The starting design is a helical minibinder of 93 residues, modelled against Preprotein translocase G from Aeromonas. The target sequence may represent just one domain of that protein.

Target: MTITEQCIALAHHFRLGLHVESALLLPSVVEQALQALPPEQHRDAVTIVSALLACQERHDWLGLADWLAVEFATLLATLNNCSE

Starting design: HRKSRIKKLVKKLLKALGIPESKVDKDPLVNSLSEKEQKIIEKALKYFLSEEFRSFLGWMANIASPELAKAFYAFVGNDILDVIEEPLGINLQ

In silico complex, binder last:
């Protein structure tokens, strides 16, 4: 499973309210995604991570899922296109 | 053994988040957890307190900012706390 697919799967878990499993996966998914991105995309990635933190702080789990499935997954999808 | 480890890890989490033990009504009620829940919670606590996570925070501080790394550290710790607070009976004053 690619890191992009992991982001989408995690977003589904948040939308389903599976908070315990999501808490285990979120830090590692974000860590792997940031490590996979080239330096030129780190600024965009930081923006996305900051949005995830803001959603978590206000308990906006649906917003957090949207950032994962749309913004983060879209950014990571460029890696699959470029490296394949 | 797992229940005792989880109690110790929760105390370390609370200390890491700056929550004094005096704000916690009682020790964690680990006996209320299923074995599956105990495995999940222990794994999350071990990750948060691990050298691997600390090394990642150092990397993030370098590529973006120390402020973001600190915010992410707090984010992960509080996310775990939010998930475990009710099942473990951790009532903050």
């Amino acid at each position: 499973m690619t890191i992009t697919e992991q982001c989408i799967a995690l977003a589904h878990h948040f939308r389903l309210g599976l908070h315990v499993e999501s808490a285990l996966l979120l830090p590692s998914v974000v860590e792997q995604a940031l490590q996979a991105l080239p330096p030129e995309q780190h600024r965009d990635a930081v923006t996305i991570v900051s949005a995830l933190l803001a959603c978590q702080e206000r308990h906006d789990w649906l917003g957090l899922a949207d950032w994962l499935a749309v913004e983060f997954a879209t950014l990571l999808a460029t890696l699959n296109n470029c490296s394949e | 053994h797992r229940k005792s480890r989880i109690k110790k890890l929760v105390k370390k989490l609370l200390k890491a988040l700056g929550i004094p033990e005096s704000k916690v009504d009682k020790d964690p009620l680990v006996n209320s957890l299923s074995e599956k829940e105990q495995k999940i919670i222990e794994k999350a606590l071990k990750y948060f307190l691990s050298e691997e996570f600390r090394s990642f925070l150092g990397w993030m501080a370098n590529i973006a900012s120390p402020e973001l790394a600190k915010a992410f550290y707090a984010f992960v710790g509080n996310d775990i706390l939010d998930v475990i607070e009710e099942p473990l009976g951790i009532n903050l004053q």

The binder meets a largely helical surface with its third, fourth and fifth helices. From helix 3, Ile40 rests on target Leu24, while Tyr47 covers target Pro27 and hydrogen-bonds to target Glu31. Helix 4 sets Phe56, Trp59, Ile63 and Ala64 along the target's Glu31, Leu34, His42 and Val46. Helix 5 runs from target Val46 to target Val20, placing Phe72 and Phe75 on a hydrophobic patch around the target's Leu26, Val30 and Leu53.

All structures and outcomes here are computed, and none has been tested by experiment. Each design adds mutations to the template, the best binder so far, and is compared with it.

## Design 1: tyrosine 47 to serine

Binder Tyr47 lays its ring on target Pro27 and forms a hydrogen bond with target Glu31. With serine in its place, predicted affinity is about the same. The short side chain makes no lasting contact with the target, which suggests that the tyrosine's interactions are worth little in this pose. The template is unchanged.

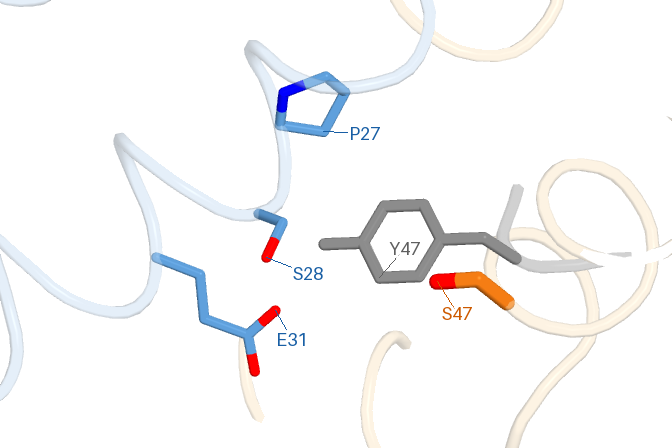
Tyrosine 47 to serine beside target Pro27, Ser28 and Glu31, with the old side chain gray, the new one orange and target residues blue. These views use one predicted model apiece and draw its polar contacts as dashes; the text counts only contacts that most of the models share.

## Design 2: alanine 74 to asparagine, aspartate 79 to threonine

Both mutations lie in helix 5, where Ala74 has no consistent partner and Asp79 leans on target Ala23. Predicted affinity increases greatly, and this design becomes the template.

Asn74 stays off the target, while Thr79 nestles among the target's His19, Val20, Ala23 and Trp61. The binder also shifts: its Tyr47 gains target Leu24 and gives up the bond to Glu31, and its Phe56 trades target Leu34 for Pro27. Threonine probably suits this mostly nonpolar patch because it offers a methyl group and avoids the cost of burying a charge, although the two mutations are not tested separately.

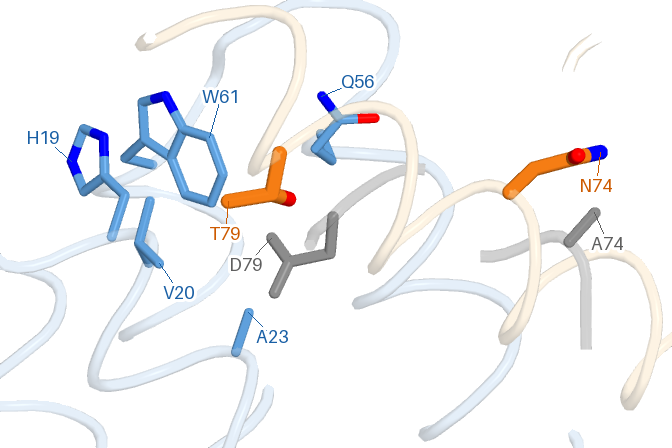
Aspartate 79 to threonine and alanine 74 to asparagine, with target His19, Val20, Ala23, Gln56 and Trp61.

## Design 3: tyrosine 47 to phenylalanine, leucine 68 to phenylalanine

Binder Tyr47 now lies across target Leu24 and Pro27, and Leu68 in helix 5 meets target Val46, Val49 and Ser50. The double mutant ranks far worse and is set aside.

In an altered pose, Phe47 touches target Pro27, Ser28 and Glu31, Phe68 loses target Ser50, and binder Phe72 parts from target Leu26. A rigid ring at position 68 may push helix 5 out of place, but the missing hydroxyl at position 47 could also matter.

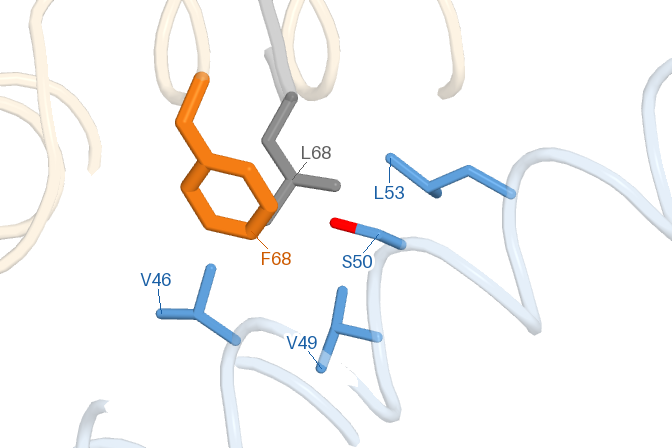
Leucine 68 to phenylalanine, with target Val46, Val49, Ser50 and Leu53.

## Design 4: isoleucine 41 to valine

Ile41, in helix 3, only grazes target Val20. Shortening it by a carbon leaves predicted affinity essentially level, and the template stays. Valine has no regular contact with the target, so the original touch seems to contribute little.

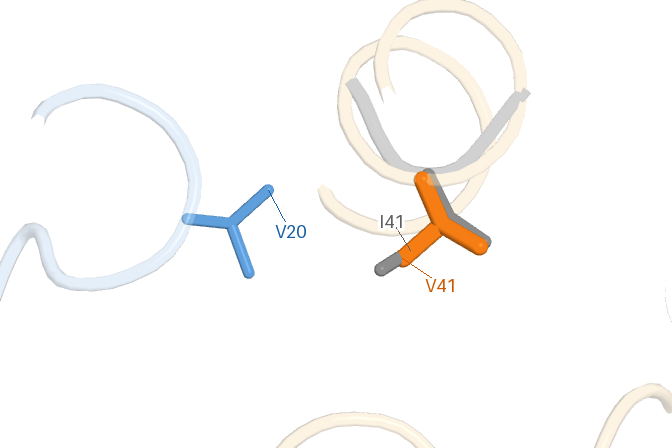
Isoleucine 41 to valine, near target Val20.

## Design 5: aspartate 82 to proline

Asp82 in helix 5 hydrogen-bonds to target Gln56 and to His59 in a target loop. Proline is predicted to diminish binding, so aspartate is retained. Both bonds disappear and no contact replaces them. Their loss is the likely cause, and proline may also strain the helix because it lacks a backbone amide hydrogen.

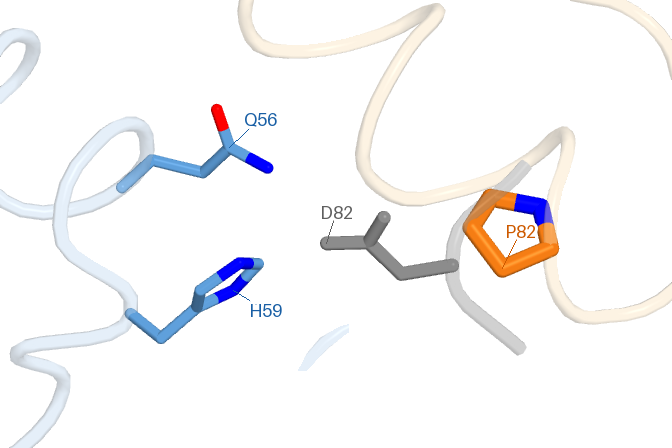
Aspartate 82 to proline, with target Gln56 and His59.

## Design 6: valine 76 to isoleucine

Val76, in helix 5, just brushes target Ala23. The isoleucine design ranks about even with the template and is not carried forward. Its extra carbon does settle against that alanine, but the added packing appears too modest to register here.

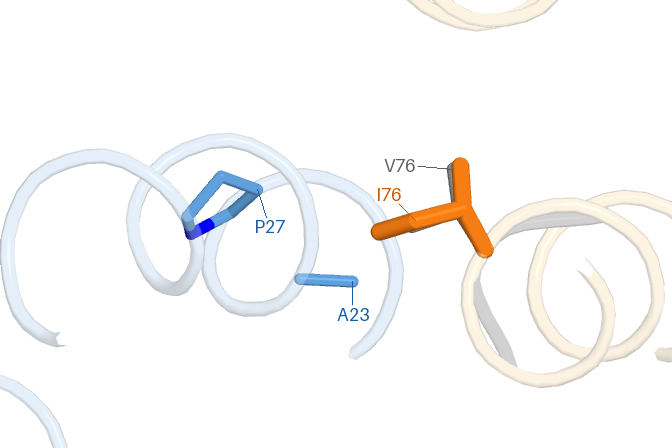
Valine 76 to isoleucine, with target Ala23 and Pro27.

## Design 7: isoleucine 63 to phenylalanine

In the current template, Ile63 of helix 4 has no persistent target contact. Predicted affinity hardly moves with phenylalanine, and isoleucine stays. The ring reaches target Leu34 and His42, and binder Trp59 picks up target Gln35, but binder Leu68 loses target Val46. These gains and losses may cancel out.

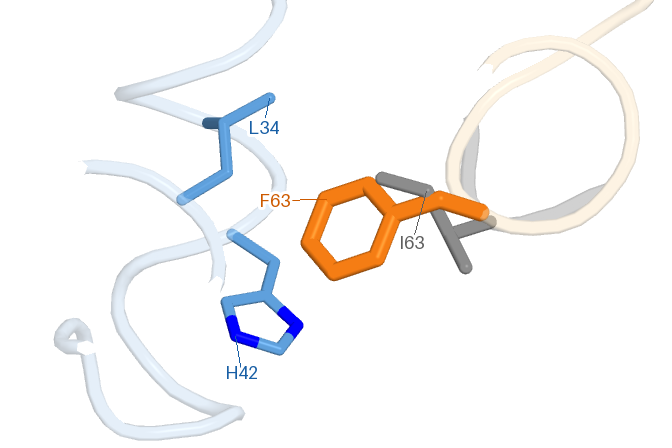
Isoleucine 63 to phenylalanine, with target Leu34 and His42.

## Design 8: proline 28 to glutamate

The binder's Pro28 sits in helix 2, away from the interface. Glutamate here is predicted to boost binding, and it joins Asn74 and Thr79 in the template.

Glu28 does not touch the target either, so contacts cannot explain the result. Glutamate is generally comfortable in helices and might steady the binder's fold, or its charge might help balance a lysine-rich chain.

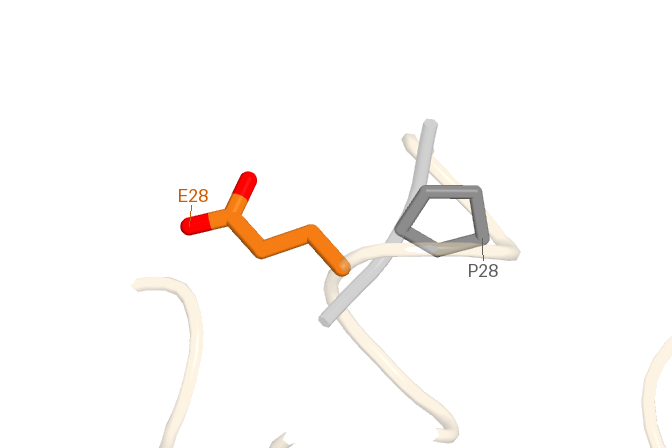
Proline 28 to glutamate, with no target residue near enough to be drawn.

## Design 9: tryptophan 59 to leucine

Trp59 in helix 4 spreads its indole over target Glu31 and Leu34. Predicted affinity decreases with leucine, and the mutation is dropped. Leu59 keeps only target Glu31, which binder Met60 now touches as well. The smaller side chain probably cannot span the same surface, giving up hydrophobic packing on target Leu34.

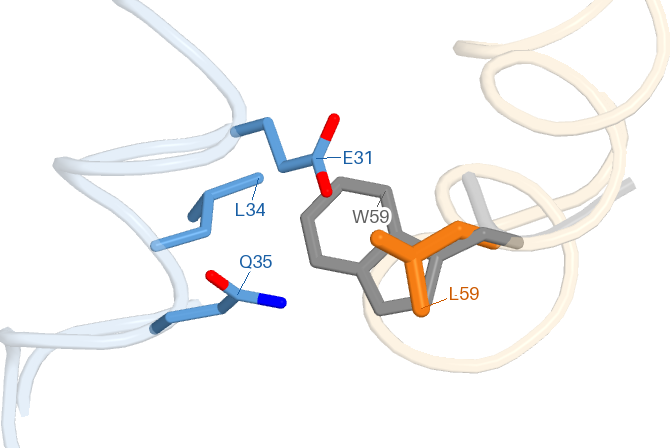
Tryptophan 59 to leucine, with target Glu31, Leu34 and Gln35.

## Design 10: asparagine 62 to glutamine, isoleucine 63 to arginine

Of these neighbours in helix 4, Asn62 has no stable target partner, while Ile63 rests on target His42 in the present template. The pair is predicted to bind worse and is not kept.

Gln62 remains unengaged. Arg63 still meets target His42 and adds a hydrogen bond to the backbone of target Leu34, while binder Phe72 loses target Val49. The new bond may not repay the cost of stripping water from arginine, though the effect cannot be assigned to either mutation alone.

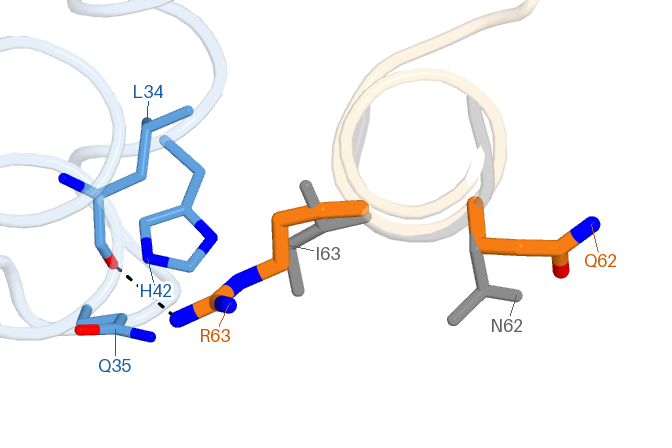
Isoleucine 63 to arginine and asparagine 62 to glutamine, with target Leu34, Gln35 and His42.

## Design 11: phenylalanine 53 to isoleucine, phenylalanine 72 to tyrosine

Phe53 in helix 4 skims target Pro27, whereas Phe72 in helix 5 is surrounded by the target's Leu26, Pro27, Val30, Val49 and Leu53. Predicted affinity is far lower with the two mutations, and the template stands.

Ile53 is out of contact. Tyr72 hydrogen-bonds to the backbone of target Pro27 and packs only against that residue and target Val30. The binder moves, and a new salt bridge between its Lys36 and target Glu21 accompanies rearranged packing along helix 3. A hydroxyl is plausibly a poor match for this nonpolar pocket, although position 53 may share responsibility.

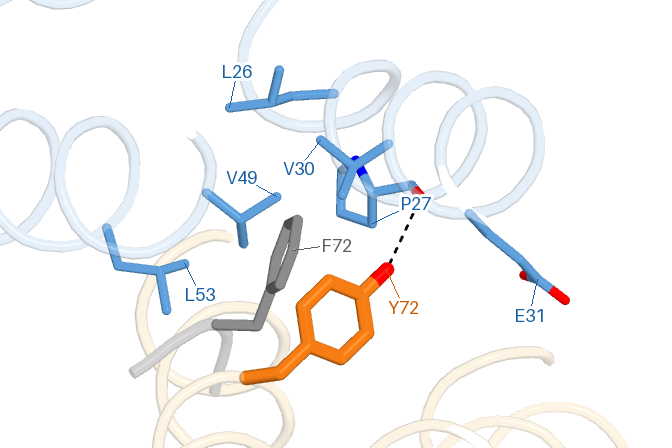
Phenylalanine 72 to tyrosine, with target Leu26, Pro27, Val30, Glu31, Val49 and Leu53.

## Design 12: phenylalanine 72 to tryptophan

Here binder Phe72, seated in the same hydrophobic pocket, is mutated alone. Predicted affinity decreases sharply, so phenylalanine remains.

Trp72 holds on to target Val30, Val49 and Leu53 but loses Leu26 and Pro27. As the pose changes, binder Ile40 comes away from target Val20 and Glu21. The indole seems too large for the pocket, so that accommodating it disturbs even distant parts of the interface.

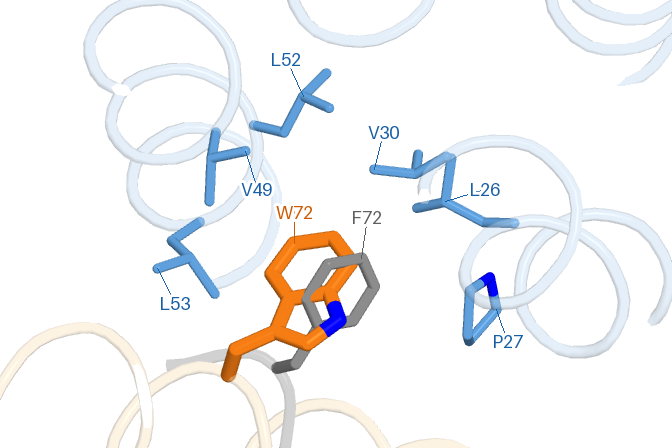
Phenylalanine 72 to tryptophan, with target Leu26, Pro27, Val30, Val49, Leu52 and Leu53.

## Design 13: isoleucine 40 to tyrosine, lysine 43 to arginine

In helix 3, Ile40 sits against target Val20 and Glu21, and Lys43 lightly touches target Leu24. This design is predicted to bind much worse and is discarded.

Neither new side chain finds a lasting contact. Binder Tyr47 also loses target Pro27, and binder Asp82 loses its bond to target His59. Tyrosine may not fit where the compact isoleucine does, but its effect cannot be separated from that of arginine.

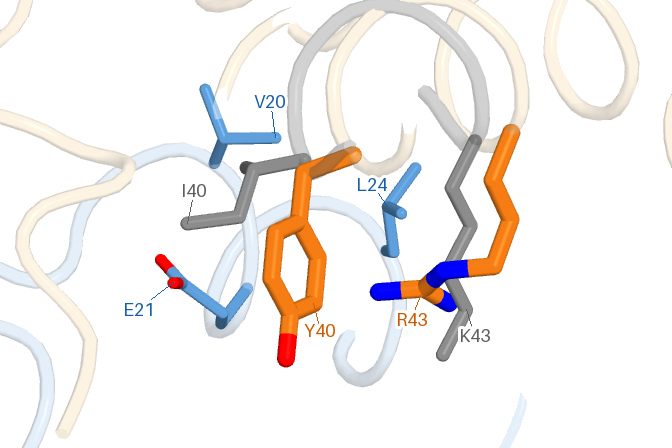
Isoleucine 40 to tyrosine and lysine 43 to arginine, with target Val20, Glu21 and Leu24.

## Design 14: tyrosine 47 to tryptophan

Binder Tyr47 covers target Leu24 and Pro27. Tryptophan ranks far worse, leaving the template as it is.

Trp47 touches the same residues, and the one contact lost is between binder Met60 and target Leu34, which hardly accounts for so large an effect. Since serine is tolerated in the starting pose, added bulk may be more troublesome here than lost bulk, though the two designs have different templates.

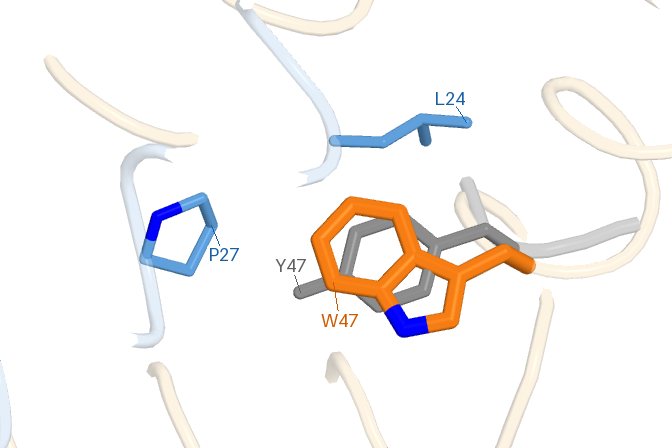
Tyrosine 47 to tryptophan, with target Leu24 and Pro27.

## Design 15: alanine 44 to valine

Ala44 in helix 3 points its methyl group at target Leu24. With valine, predicted affinity is lower, and alanine is kept.

Val44 meets the same leucine. Farther away, binder Thr79 leaves target His19 and Trp61, while it and the backbone of binder Phe75 form hydrogen bonds to target Gln56. The branched side chain may act as a wedge in a tight gap, and it also favors helices less than alanine does.

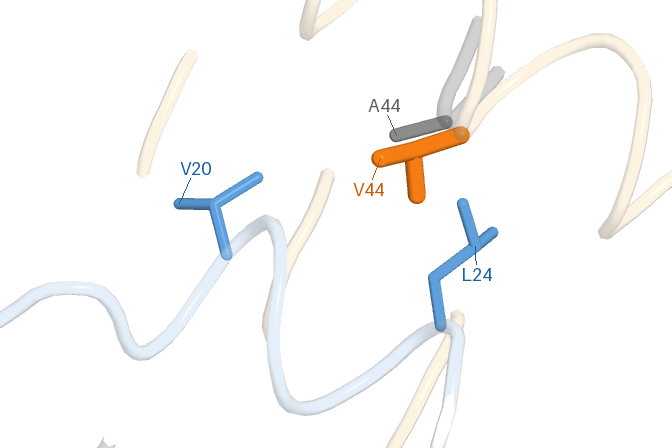
Alanine 44 to valine, with target Val20 and Leu24.

## Design 16: phenylalanine 56 to tryptophan, phenylalanine 72 to tryptophan

Phe56 in helix 4 lies on target Pro27 and Glu31, next to the pocket that holds binder Phe72. Enlarging both rings is predicted to diminish binding severely, and neither mutation is retained.

The binder cannot be placed reliably, so there are no new contacts to interpret. Tryptophan at position 72 is very costly on its own in design 12 and could explain the outcome, leaving the role of Trp56 unknown.

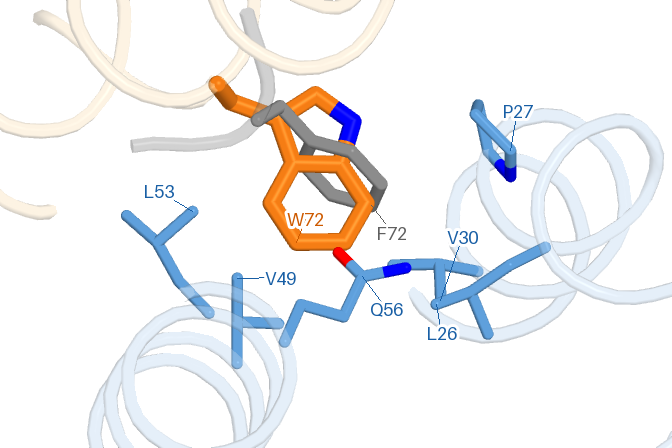
Phenylalanine 72 to tryptophan, with target Leu26, Pro27, Val30, Val49, Leu53 and Gln56.

## Design 17: valine 76 to isoleucine

Binder Val76 still makes only glancing contact with target Ala23, and the mutation of design 6 is now made in a template containing Glu28. Predicted affinity increases, and this design becomes the template.

Ile76 again packs against target Ala23. Meanwhile binder Thr79 lets go of target His19 and Trp61, and binder Val83 of target Val20. Filling the space beside the alanine may help, but the same contact brings no gain in design 6. The benefit may depend on the background, and the contacts do not show why.

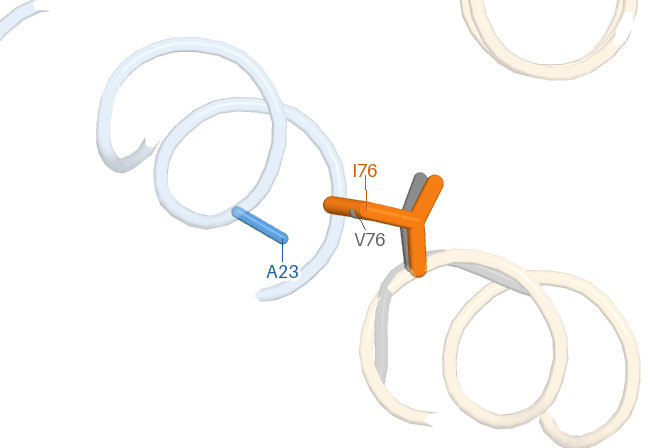
Valine 76 to isoleucine, beside target Ala23.

## Design 18: alanine 44 to phenylalanine, phenylalanine 72 to valine

Binder Ala44 abuts target Leu24, and binder Phe72 occupies the pocket around target Val30. Predicted affinity is much lower for the double mutant, and the template holds.

No trustworthy pose emerges. A ring probably crowds position 44, where even valine is unfavorable, while valine at position 72 would leave the pocket underfilled. Either or both could be responsible.

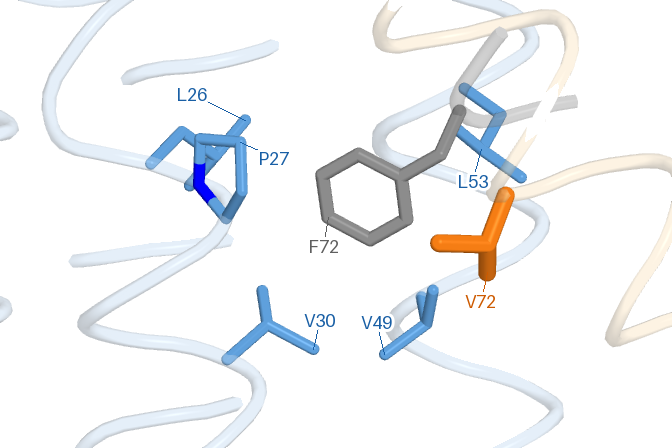
Phenylalanine 72 to valine, with target Leu26, Pro27, Val30, Val49 and Leu53.

## Design 19: phenylalanine 75 to threonine

Phe75 in helix 5 lies among the target's Ala23, Leu26, Leu53, Gln56, Trp61 and Leu64. The threonine design ranks far worse and is not adopted.

Thr75 touches target Leu53, Gln56 and Glu57, hydrogen-bonding to the last, and binder Ile76 slides from target Ala23 to Pro27. New polar interactions apparently cannot replace the broad nonpolar surface that the ring buries.

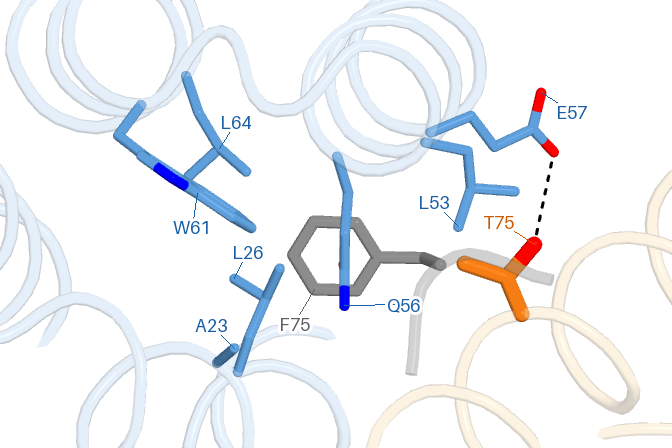
Phenylalanine 75 to threonine, with target Ala23, Leu26, Leu53, Gln56, Glu57, Trp61 and Leu64.

## The final design and what the target favors

The best of the series is design 17, which ranks far better than the start. It carries proline 28 to glutamate, alanine 74 to asparagine, valine 76 to isoleucine and aspartate 79 to threonine, and its interface is predicted with confidence.

Final design: HRKSRIKKLVKKLLKALGIPESKVDKDELVNSLSEKEQKIIEKALKYFLSEEFRSFLGWMANIASPELAKAFYNFIGNTILDVIEEPLGINLQ

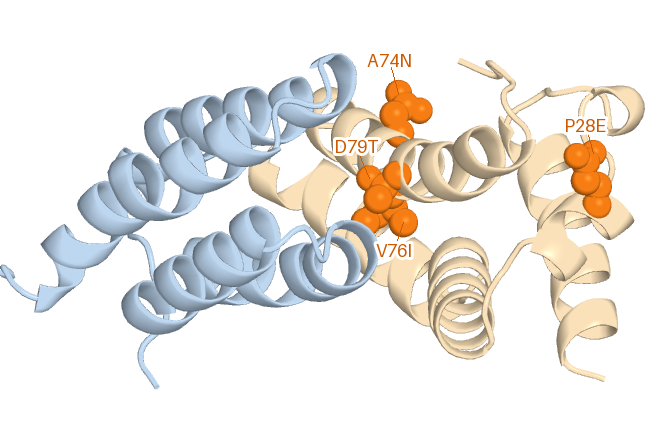
The final complex, with the target pale blue, the binder pale orange and side chains that differ from the start as orange spheres.

The predictions favor a hydrophobic interface built around binder Phe72 and Phe75, whose rings fill neighbouring sites that share target Leu26 and Leu53. Beside target Ala23, they favor uncharged, branched side chains: threonine at position 79, tested only together with Asn74, and isoleucine at 76, at least when binder Glu28 is present. Around this centre, they prefer a broad tryptophan at 59 over target Leu34, a small alanine at 44 against target Leu24, and an aspartate at 82 bonded to target Gln56 and His59. Binder Ile40 and Leu68 also appear worth keeping, though that evidence comes from paired mutations.

The predictions argue against extra bulk at binder positions 44, 47 and 72, smaller replacements for the rings at 59 and 75, and proline at 82. Overall, they favor snug nonpolar packing on this target over new hydrogen bonds gained at its expense.